Designing a minibinder against Caenorhabditis ribonuclease H

The site on this Caenorhabditis ribonuclease H poses a mixed chemical problem. A strand offers backbone groups that need hydrogen-bond partners, while aromatic, aliphatic and charged side chains lie close by. A binder has to make up for the water it displaces from all of them. Nothing here was measured: structures and binding effects alike are computational predictions.

Target sequence: MSNSKHAVINIDGACINQGLSNAKAGYGVHWGENHQNNLSGRVVGDQDNNRGELTGANQALKQVNTTYYPIDFHLESVKPQAASQGYTHVTLRSDSTYVRDAIAGASGFQSASPANRDLMQSIHDLSKGGRMTVHYEHVSGHSGDAGNDAAHRLATEGAKK

Starting binder, 93 residues: QLFDGDGEVKIDVEIRDPSGKVYKMDIVAVGEGGRAYLKYTYVYIPDPRALDVTIRINAKYFTEEELRKVIEAAKDVMRREYPNARIKVEVVQ

Here is the predicted structure of the unmutated complex.
Amino acid sequence: MSNSKHAVINIDGACINQGLSNAKAGYGVHWGENHQNNLSGRVVGDQDNNRGELTGANQALKQVNTTYYPIDFHLESVKPQAASQGYTHVTLRSDSTYVRDAIAGASGFQSASPANRDLMQSIHDLSKGGRMTVHYEHVSGHSGDAGNDAAHRLATEGAKK
Amino acid sequence: QLFDGDGEVKIDVEIRDPSGKVYKMDIVAVGEGGRAYLKYTYVYIPDPRALDVTIRINAKYFTEEELRKVIEAAKDVMRREYPNARIKVEVVQ
């Protein structure tokens, strides 16, 4: 059995005035309490809650796939080594069926609104790139789950930015 | 020191496969707390056997020494991620 390292990341979206001309959507990415990777921000594109959840999932997948390569080693006998974060598995926890469908594959996209197919394609490509196994875990909104509540708080803050 | 204080400079990478499809990768050169590194997200390419890679770097953000080091690091990243790629560097002013 190869060594495994799992990230469990909670995702949520929020939208102020959803359905109105002044709608403002945000996203939240929660790695853990006070985690440096936590994100809270505004949605780019259509302002709705579903796009918020997709934005969060996309950002989380970008974060886990980030690699760091050092510059300017003065010890020439030690070759620089790219430092991936070493995750073999990532679980995106969300109540969004669009996030689930994007991870599952291209045939799942046909239920998506045309406006969100860009994010669903990006999530799919990041999930199927072969570097790690990506899982979806359903979490009901308002279930009292601490991680989901934290992601929702970040998304609500993001919508107000 | 390589980057004076904290800062980020974007490096644009274009990857062309044999069918002519173009993939974009952003590499960010980061200076942070006296350290320098490249930060990037891997781009999955279904057929990676004959890729043409162009790295575009704006020279105005670097000293001459920094530019050389960043170019060599970016080339090394592309060699590690896409071992059979042909790599060209375009330096702009």
């Amino acid at each position: 059995m190869s060594n495994s390292k799992h990230a469990v990341i909670n995702i949520d979206g929020a939208c102020i005035n959803q359905g109105l001309s002044n709608a403002k959507a945000g996203y939240g990415v929660h790695w853990g309490e006070n985690h440096q990777n936590n994100l809270s921000g505004r949605v780019v594109g259509d302002q709705d809650n579903n796009r918020g959840e997709l934005t969060g999932a996309n950002q989380a997948l970008k974060q886990v796939n980030t690699t760091y390569y050092p510059i300017d080693f003065h010890l020439e006998s030690v070759k620089p080594q790219a430092a991936s974060q070493g995750y073999t598995h990532v679980t995106l926890r969300s109540d969004s069926t669009y996030v689930r469908d994007a991870i599952a594959g291209a045939s799942g996209f046909q239920s998506a609104s045309p406006a969100n197919r860009d994010l669903m394609q990006s999530i799919h490509d990041l999930s199927k790139g072969g570097r790690m196994t990506v899982h979806y875990e359903h979490v009901s909104g308002h279930s009292g789950d601490a991680g989901n509540d934290a992601a929702h708080r970040l998304a609500t803050e993001g919508a107000k930015k | 020191q390589l980057f004076d204080g904290d800062g980020e400079v974007k490096i644009d990478v274009e990857i062309r496969d044999p069918s002519g499809k173009v993939y974009k990768m952003d590499i960010v050169a980061v200076g942070e707390g006296g350290r320098a590194y490249l930060k990037y997200t891997y781009v999955y390419i279904p057929d990676p056997r004959a890729l043409d890679v162009t790295i575009r770097i704006n020279a105005k953000y670097f000293t001459e020494e920094e530019l050389r080091k960043v170019i060599e690091a970016a080339k090394d990243v592309m060699r590690r991620e896409y071992p059979n790629a042909r790599i060209k560097v375009e330096v702009v002013q």

The binder's fourth strand pairs with the target through backbone hydrogen bonds: Ala36 with target Ile71, Leu38 with target Tyr69, and Tyr40 with target Thr67. Its first helix packs around target Tyr69 and links Glu81 to target Arg131 by a salt bridge. Each variant is built on, and compared with, the best design so far, called the reference. Residues belong to the binder unless marked as the target's.

Should I expect p.Glu14Ser + p.Val28His + p.Tyr37Met + p.Arg80Met to leave binding intact, or change it?

Result: Leave it intact, by prediction, so the reference stays. Strand residue Met37 keeps the contact with target Tyr68 and adds target Tyr69 and Pro70. Helix residue Met80 removes a like charge near target Lys79, but Thr41 loses target Asn65. Positions 14 and 28 make no lasting contact.

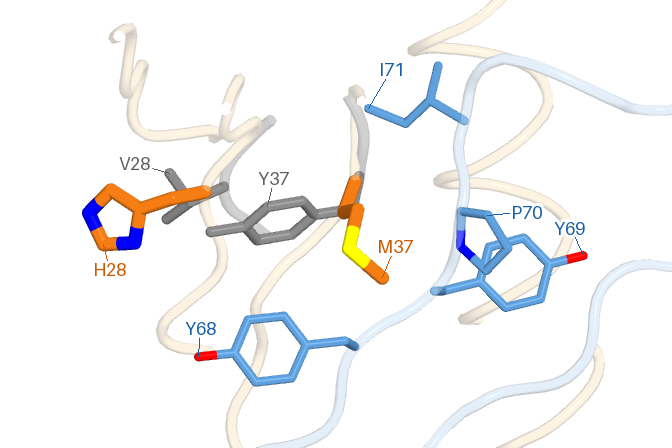
Close-up of p.Tyr37Met + p.Val28His near target Tyr68 to Ile71, with old side chains gray, new ones orange and target residues blue. Only one of the repeated predictions is pictured each time, with dashes for its possible hydrogen bonds; the description keeps to bonds found in a majority of the models.

Is binding preserved in the p.Tyr37Leu + p.Thr41Arg + p.Ala73Phe + p.Val77Tyr variant?

Result: No, it is predicted to fall sharply, and no reliable complex emerges. Ala73 and Val77 pack against target Tyr69 from the helix, where aromatic rings may not fit. The changes facing target Tyr68 and Asn65 could also contribute.

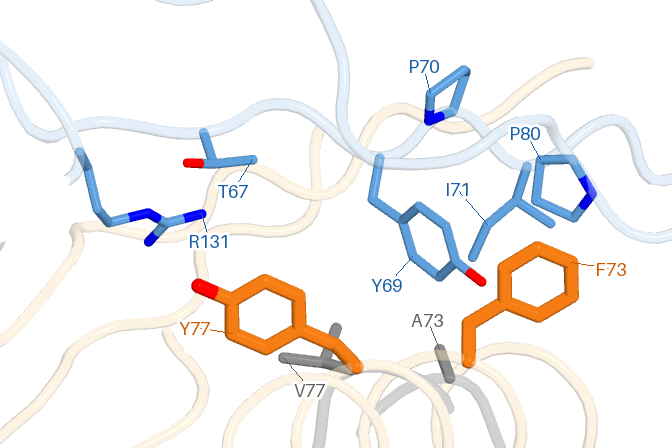
Close-up of p.Ala73Phe + p.Val77Tyr near target Tyr69, Pro70 and Ile71.

Were the binder to carry p.Lys39Tyr + p.Tyr42Asn, how would it fare?

Result: Likely worse than the reference. Strand residue Tyr39 meets target Thr66 and Tyr68 as lysine does, though without its charge. In the loop, Asn42 only grazes target Arg131, against which tyrosine packs. Either change could be responsible.

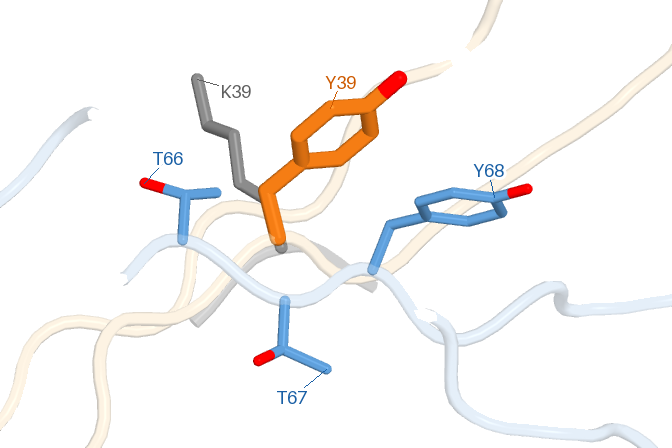
Close-up of p.Lys39Tyr with target Thr66, Thr67 and Tyr68.

If the binder carried p.Leu2Met + p.Ala36Ser + p.Tyr42Ile + p.Tyr44Phe, would binding get stronger?

Result: No, it is predicted to weaken. Ser36 adds a backbone hydrogen bond with target Asp72, Phe44 reaches target Asp125, and Met2 brushes target Ile71. However, Ile42 gives up packing on target Arg131 for glancing contacts, and Arg80 shifts from target Tyr69 to Ala82. These losses may outweigh the gains.

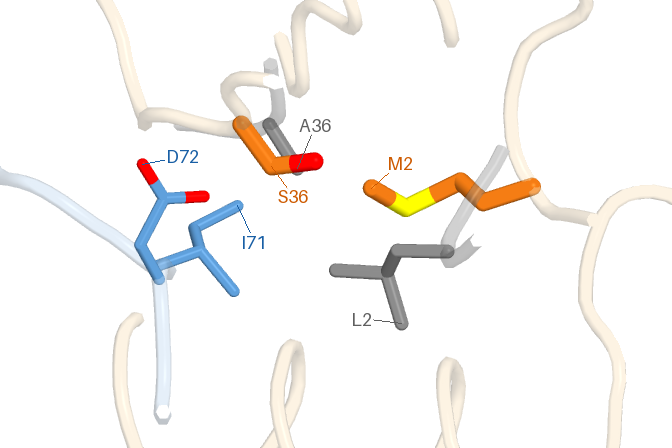
Close-up of p.Ala36Ser + p.Leu2Met with target Ile71 and Asp72.

Does p.Lys39Arg + p.Tyr42Phe improve complementarity at the interface?

Result: No, predicted binding is about unchanged, and neither mutation is kept. Arg39 retains the positive charge and the packing on target Thr66 and Tyr68. Phe42 still lies against target Arg131 and adds target Gly129, suggesting that the tyrosine hydroxyl is dispensable.

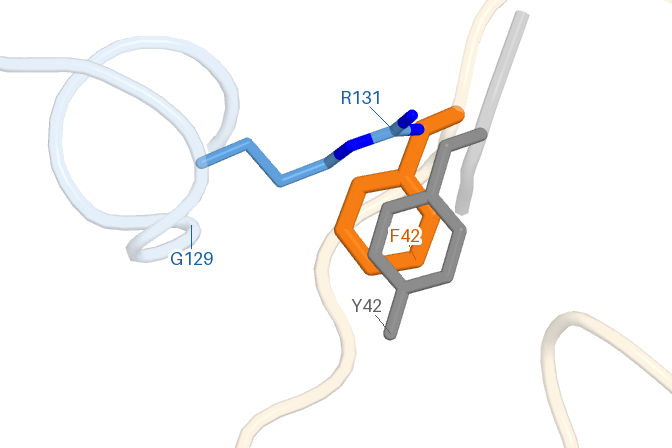
Close-up of p.Tyr42Phe with target Gly129 and Arg131.

Should I expect p.Leu38Met + p.Lys39Met to leave binding intact, or change it?

Result: Expect a change for the worse. Both strand positions keep their partners, although Arg80 leaves target Tyr69. The contacts explain little; greater flexibility at 38 or the missing charge at 39 may matter.

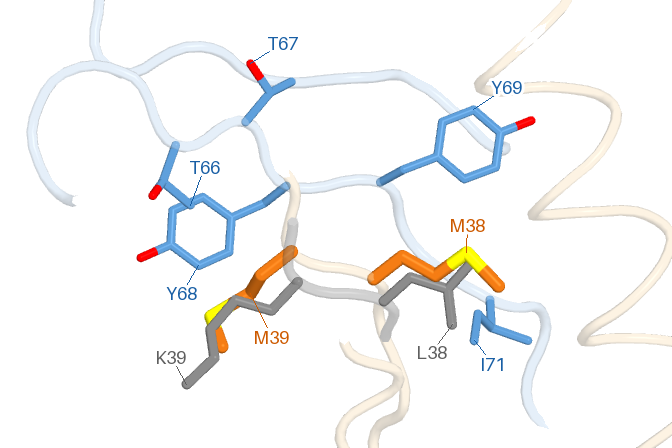
Close-up of p.Leu38Met + p.Lys39Met along target Thr66 to Tyr69 and Ile71.

Is binding preserved in the p.Ala36Asn + p.Glu81Tyr variant?

Result: No, modelled binding is reduced. Asn36 keeps its backbone bond to target Ile71 and reaches target Phe73. Tyr81, however, merely skims target Thr67 and cannot form glutamate's salt bridge with target Arg131, a plausible cost. Arg80 also loses target Tyr69.

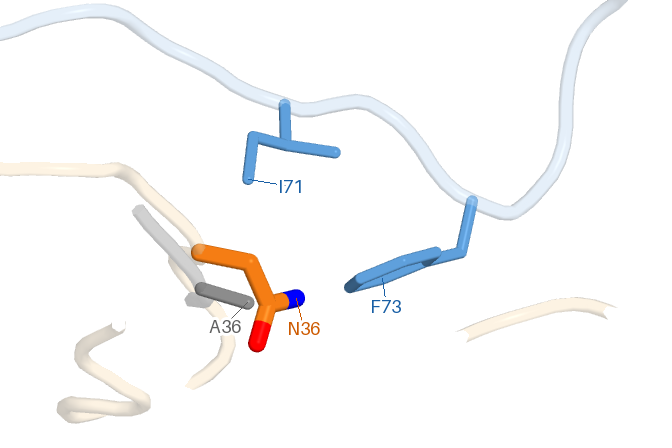
Close-up of p.Ala36Asn with target Ile71 and Phe73.

Were the binder to carry p.Leu38Tyr + p.Lys39Asp + p.Arg80Ser + p.Glu81Gly, how would it fare?

Result: Likely far worse than the reference, with no dependable binding arrangement. The variant puts a bulky, polar-tipped ring where leucine meets target Ile71, reverses the charge at 39 and removes the acid that pairs with target Arg131. Aspartate also suits strands poorly, and glycine helices, so the cause cannot be singled out.

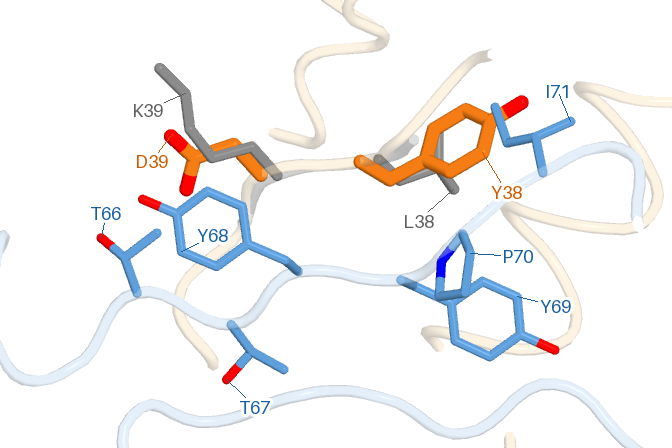
Close-up of p.Leu38Tyr + p.Lys39Asp laid onto the reference's pose, with target Thr66 to Ile71.

If the binder carried p.Lys39Gln + p.Ala73Arg, would binding get stronger?

Result: No, it is predicted to weaken greatly, and its placement becomes uncertain. A long, charged arginine may be hard to accommodate where alanine sits against target Tyr69. Gln39 also removes the charge beside target Thr66 and Tyr68.

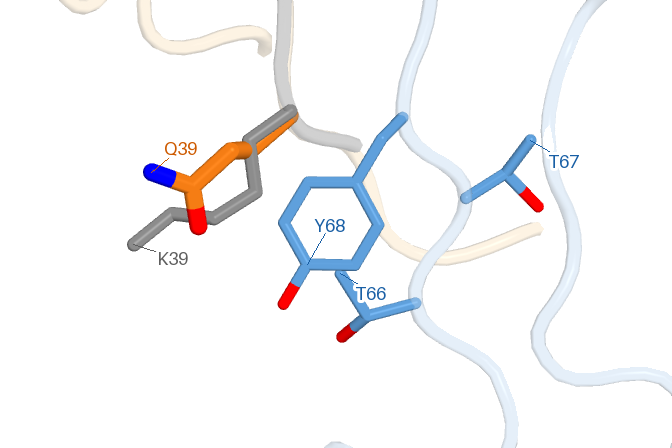
Close-up of p.Lys39Gln laid onto the reference's pose, with target Thr66, Thr67 and Tyr68.

Does p.Ala73Ser + p.Arg80Thr improve complementarity at the interface?

Result: No, computed binding is much the same, and the reference stands. Serine is small and still packs on target Tyr69. Thr80 loses steady contact with the target, including the like-charge approach to target Lys79, so Arg80 appears to offer little overall.

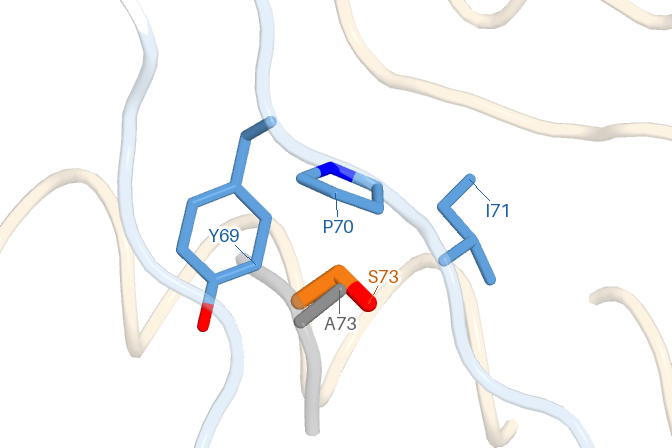
Close-up of p.Ala73Ser with target Tyr69, Pro70 and Ile71.

Should I expect p.Leu38Phe + p.Ala73Val to leave binding intact, or change it?

Result: Expect it to stay intact, with neither mutation retained. Phe38 preserves the backbone bond to target Tyr69 and the packing on target Ile71, which Val73 now also touches. Asp76 and Arg80 stop packing on target Tyr69, perhaps offsetting that gain.

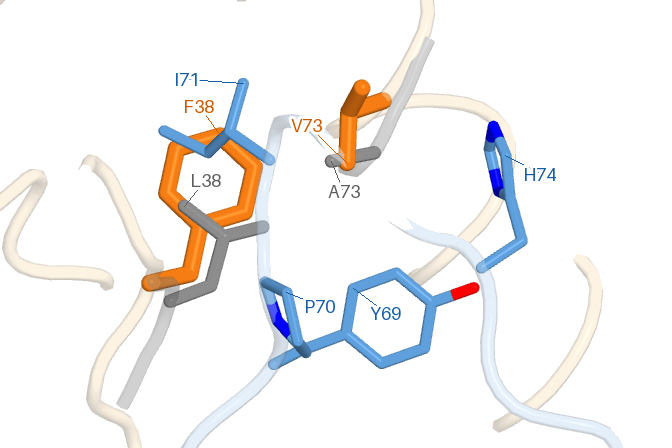
Close-up of p.Leu38Phe + p.Ala73Val with target Tyr69, Pro70, Ile71 and His74.

Is binding preserved in the p.Leu38Arg + p.Asp76Gly variant?

Result: No, the predicted loss is large, and no trustworthy complex forms. Arg38 would bring a charge against nonpolar target Ile71. Gly76 removes the side chain that hydrogen-bonds to target Tyr69 and may loosen the helix. Either could be damaging.

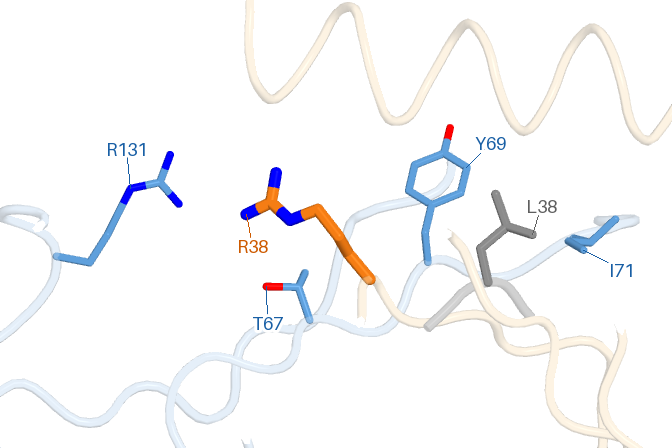
Close-up of p.Leu38Arg laid onto the reference's pose, with target Thr67, Tyr69, Ile71 and Arg131.

Were the binder to carry p.Leu38Ile + p.Thr41Val, how would it fare?

Result: Likely better, and this variant becomes the reference. Ile38 keeps leucine's contacts, and its branching near the backbone may steady the strand. In the adjoining loop, Val41 replaces a hydroxyl with a methyl and packs on target Lys62 as well as Asn65. Arg80 moves from target Tyr69 to Ala82.

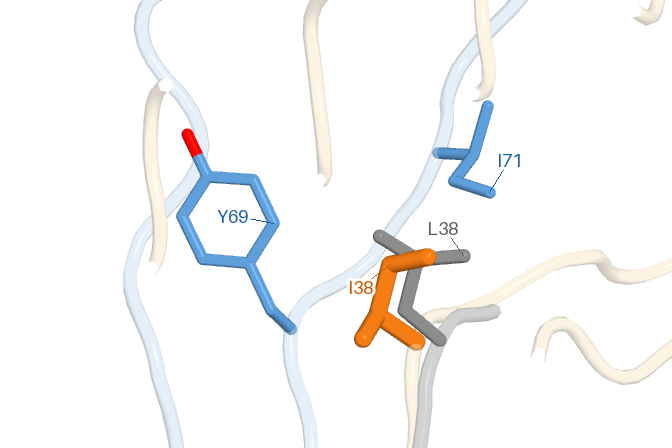
Close-up of p.Leu38Ile with target Tyr69 and Ile71.

If the binder carried p.Asp26Glu + p.Ala73Ile + p.Arg80Phe + p.Glu81Ala, would binding get stronger?

Result: No, it is expected to weaken markedly. The salt bridges from loop residue Asp26 to target Lys62 and from Glu81 to target Arg131 vanish, and Phe80 finds no steady partner. Ile73 reaches target Val78, but Asp76 loses its hydrogen bond and packing with target Tyr69, possibly because the larger residue displaces the helix.

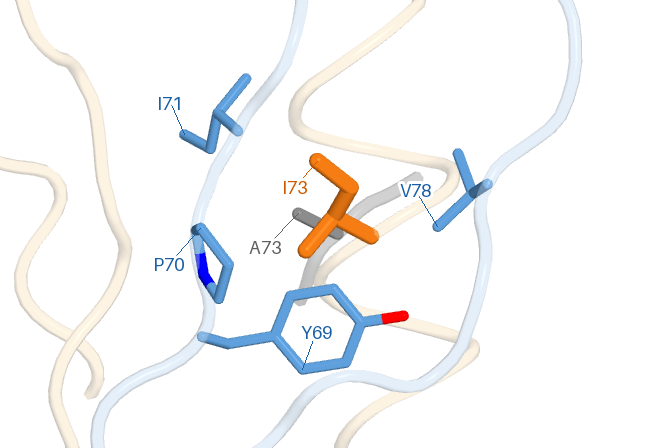
Close-up of p.Ala73Ile with target Tyr69, Pro70, Ile71 and Val78.

Does p.Arg16Lys + p.Tyr42Pro improve complementarity at the interface?

Result: Yes, predicted binding improves, and both mutations are carried forward. Position 16 has no steady target contact. Pro42 trades target Gly129 and Arg131 for target Thr67, and the Glu81 salt bridge disappears. The contacts hardly explain the gain, but proline may stiffen the loop in a useful shape.

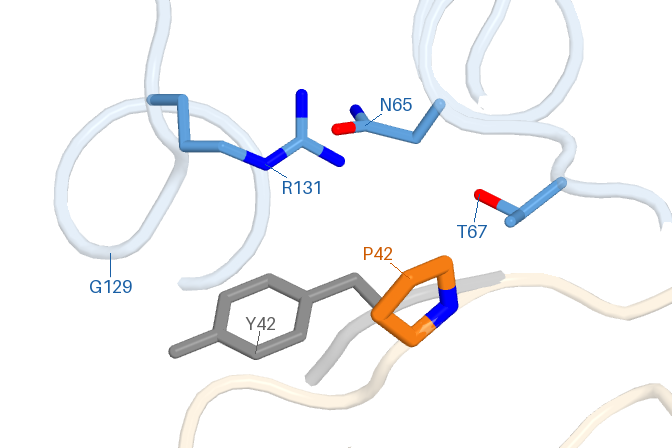
Close-up of p.Tyr42Pro with target Asn65, Thr67, Gly129 and Arg131.

Should I expect p.Ile38Leu + p.Val41Thr to leave binding intact, or change it?

Result: Expect it to change for the worse. Position 38 keeps its partners, while position 41 swaps target Lys62 for Asn65. New contacts from Ala36 to target Phe73 and Lys69 to target Asp72 apparently do not compensate. This reversal supports the Ile38 and Val41 pair without separating their contributions.

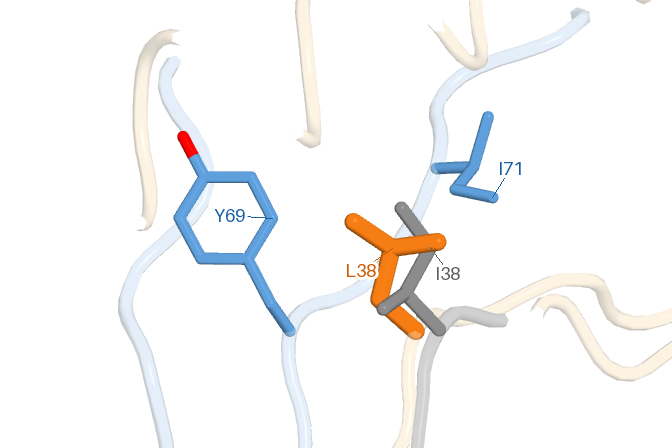
Close-up of p.Ile38Leu with target Tyr69 and Ile71.

Is binding preserved in the p.Glu65Val + p.Lys69Val variant?

Result: Yes, essentially preserved in the prediction, so the reference is unchanged. Both original helix residues touch target Phe73. Val65 loses that contact, while Val69 keeps it and adds target Ile71, apparently an even exchange.

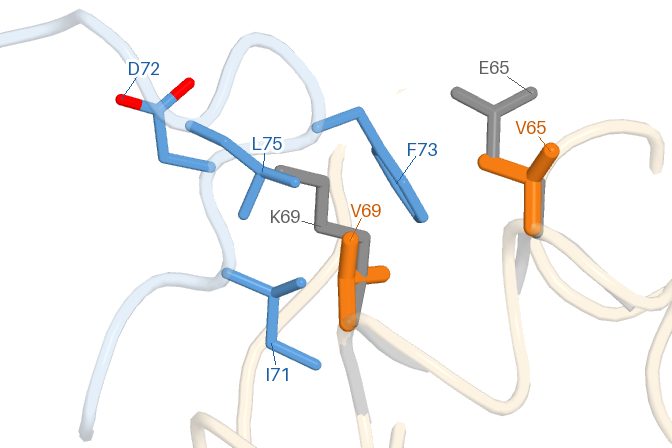
Close-up of p.Lys69Val + p.Glu65Val with target Ile71, Asp72, Phe73 and Leu75.

Were the binder to carry p.Glu14Thr + p.Tyr44Phe + p.Thr54Ile + p.Arg80Tyr, how would it fare?

Result: Likely better, and it takes over as the reference. Phe44 adds target Lys128 to its packing on target Gly129. Tyr80 keeps the contact with target Ala82 without a positive charge. Thr14 and Ile54 lack steady target contacts but may stabilize their strands. No single mutation earns the credit, especially as Phe44 also appears in a variant predicted to bind worse.

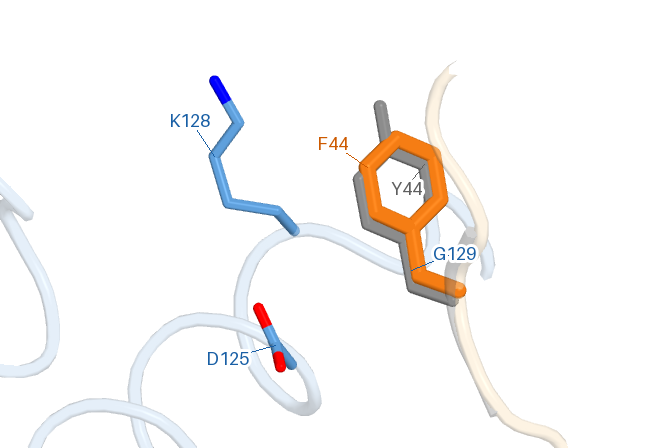
Close-up of p.Tyr44Phe with target Asp125, Lys128 and Gly129.

That variant is the best overall and is predicted to bind far better than the start, with a confidently modelled interface. It carries p.Glu14Thr + p.Arg16Lys + p.Leu38Ile + p.Thr41Val + p.Tyr42Pro + p.Tyr44Phe + p.Thr54Ile + p.Arg80Tyr.

Final binder: QLFDGDGEVKIDVTIKDPSGKVYKMDIVAVGEGGRAYIKYVPVFIPDPRALDVIIRINAKYFTEEELRKVIEAAKDVMRYEYPNARIKVEVVQ

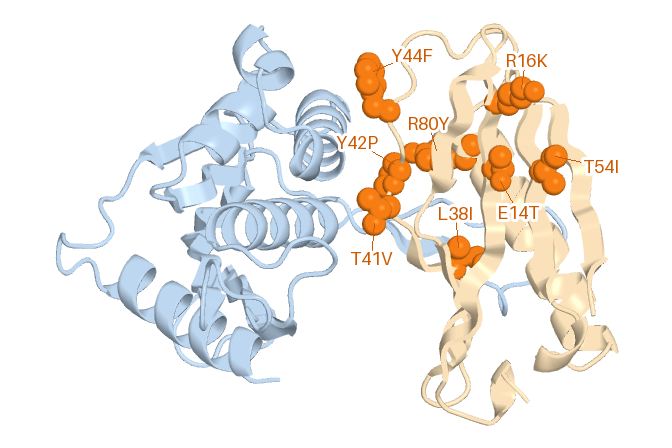
The whole final complex, with the target pale blue, the binder pale orange and side chains that differ from the start as orange spheres.

For this target, the predictions favor a strand whose positions 36, 38 and 40 pair with the backbone of target Ile71, Tyr69 and Thr67. They favor a nonpolar residue at 38, best as isoleucine together with Val41, and lysine or arginine at 39. Proline at 42 and phenylalanine at 44 suit the following loop, although neither is tested alone.

Around target Tyr69, they favor a small residue at 73, hydrogen-bonding Asp76 and compact Val77, while position 80 is more tolerant. Acids at 26 and 81 are worth keeping: in the final model they form salt bridges with target Lys62 and Arg131, the latter restored.

The predictions argue against tyrosine or arginine at 38, a neutral or acidic residue at 39, bulk at 73 or 77, and removal of the acids at 76 and 81. Each warning is an inference from mutations made in combination.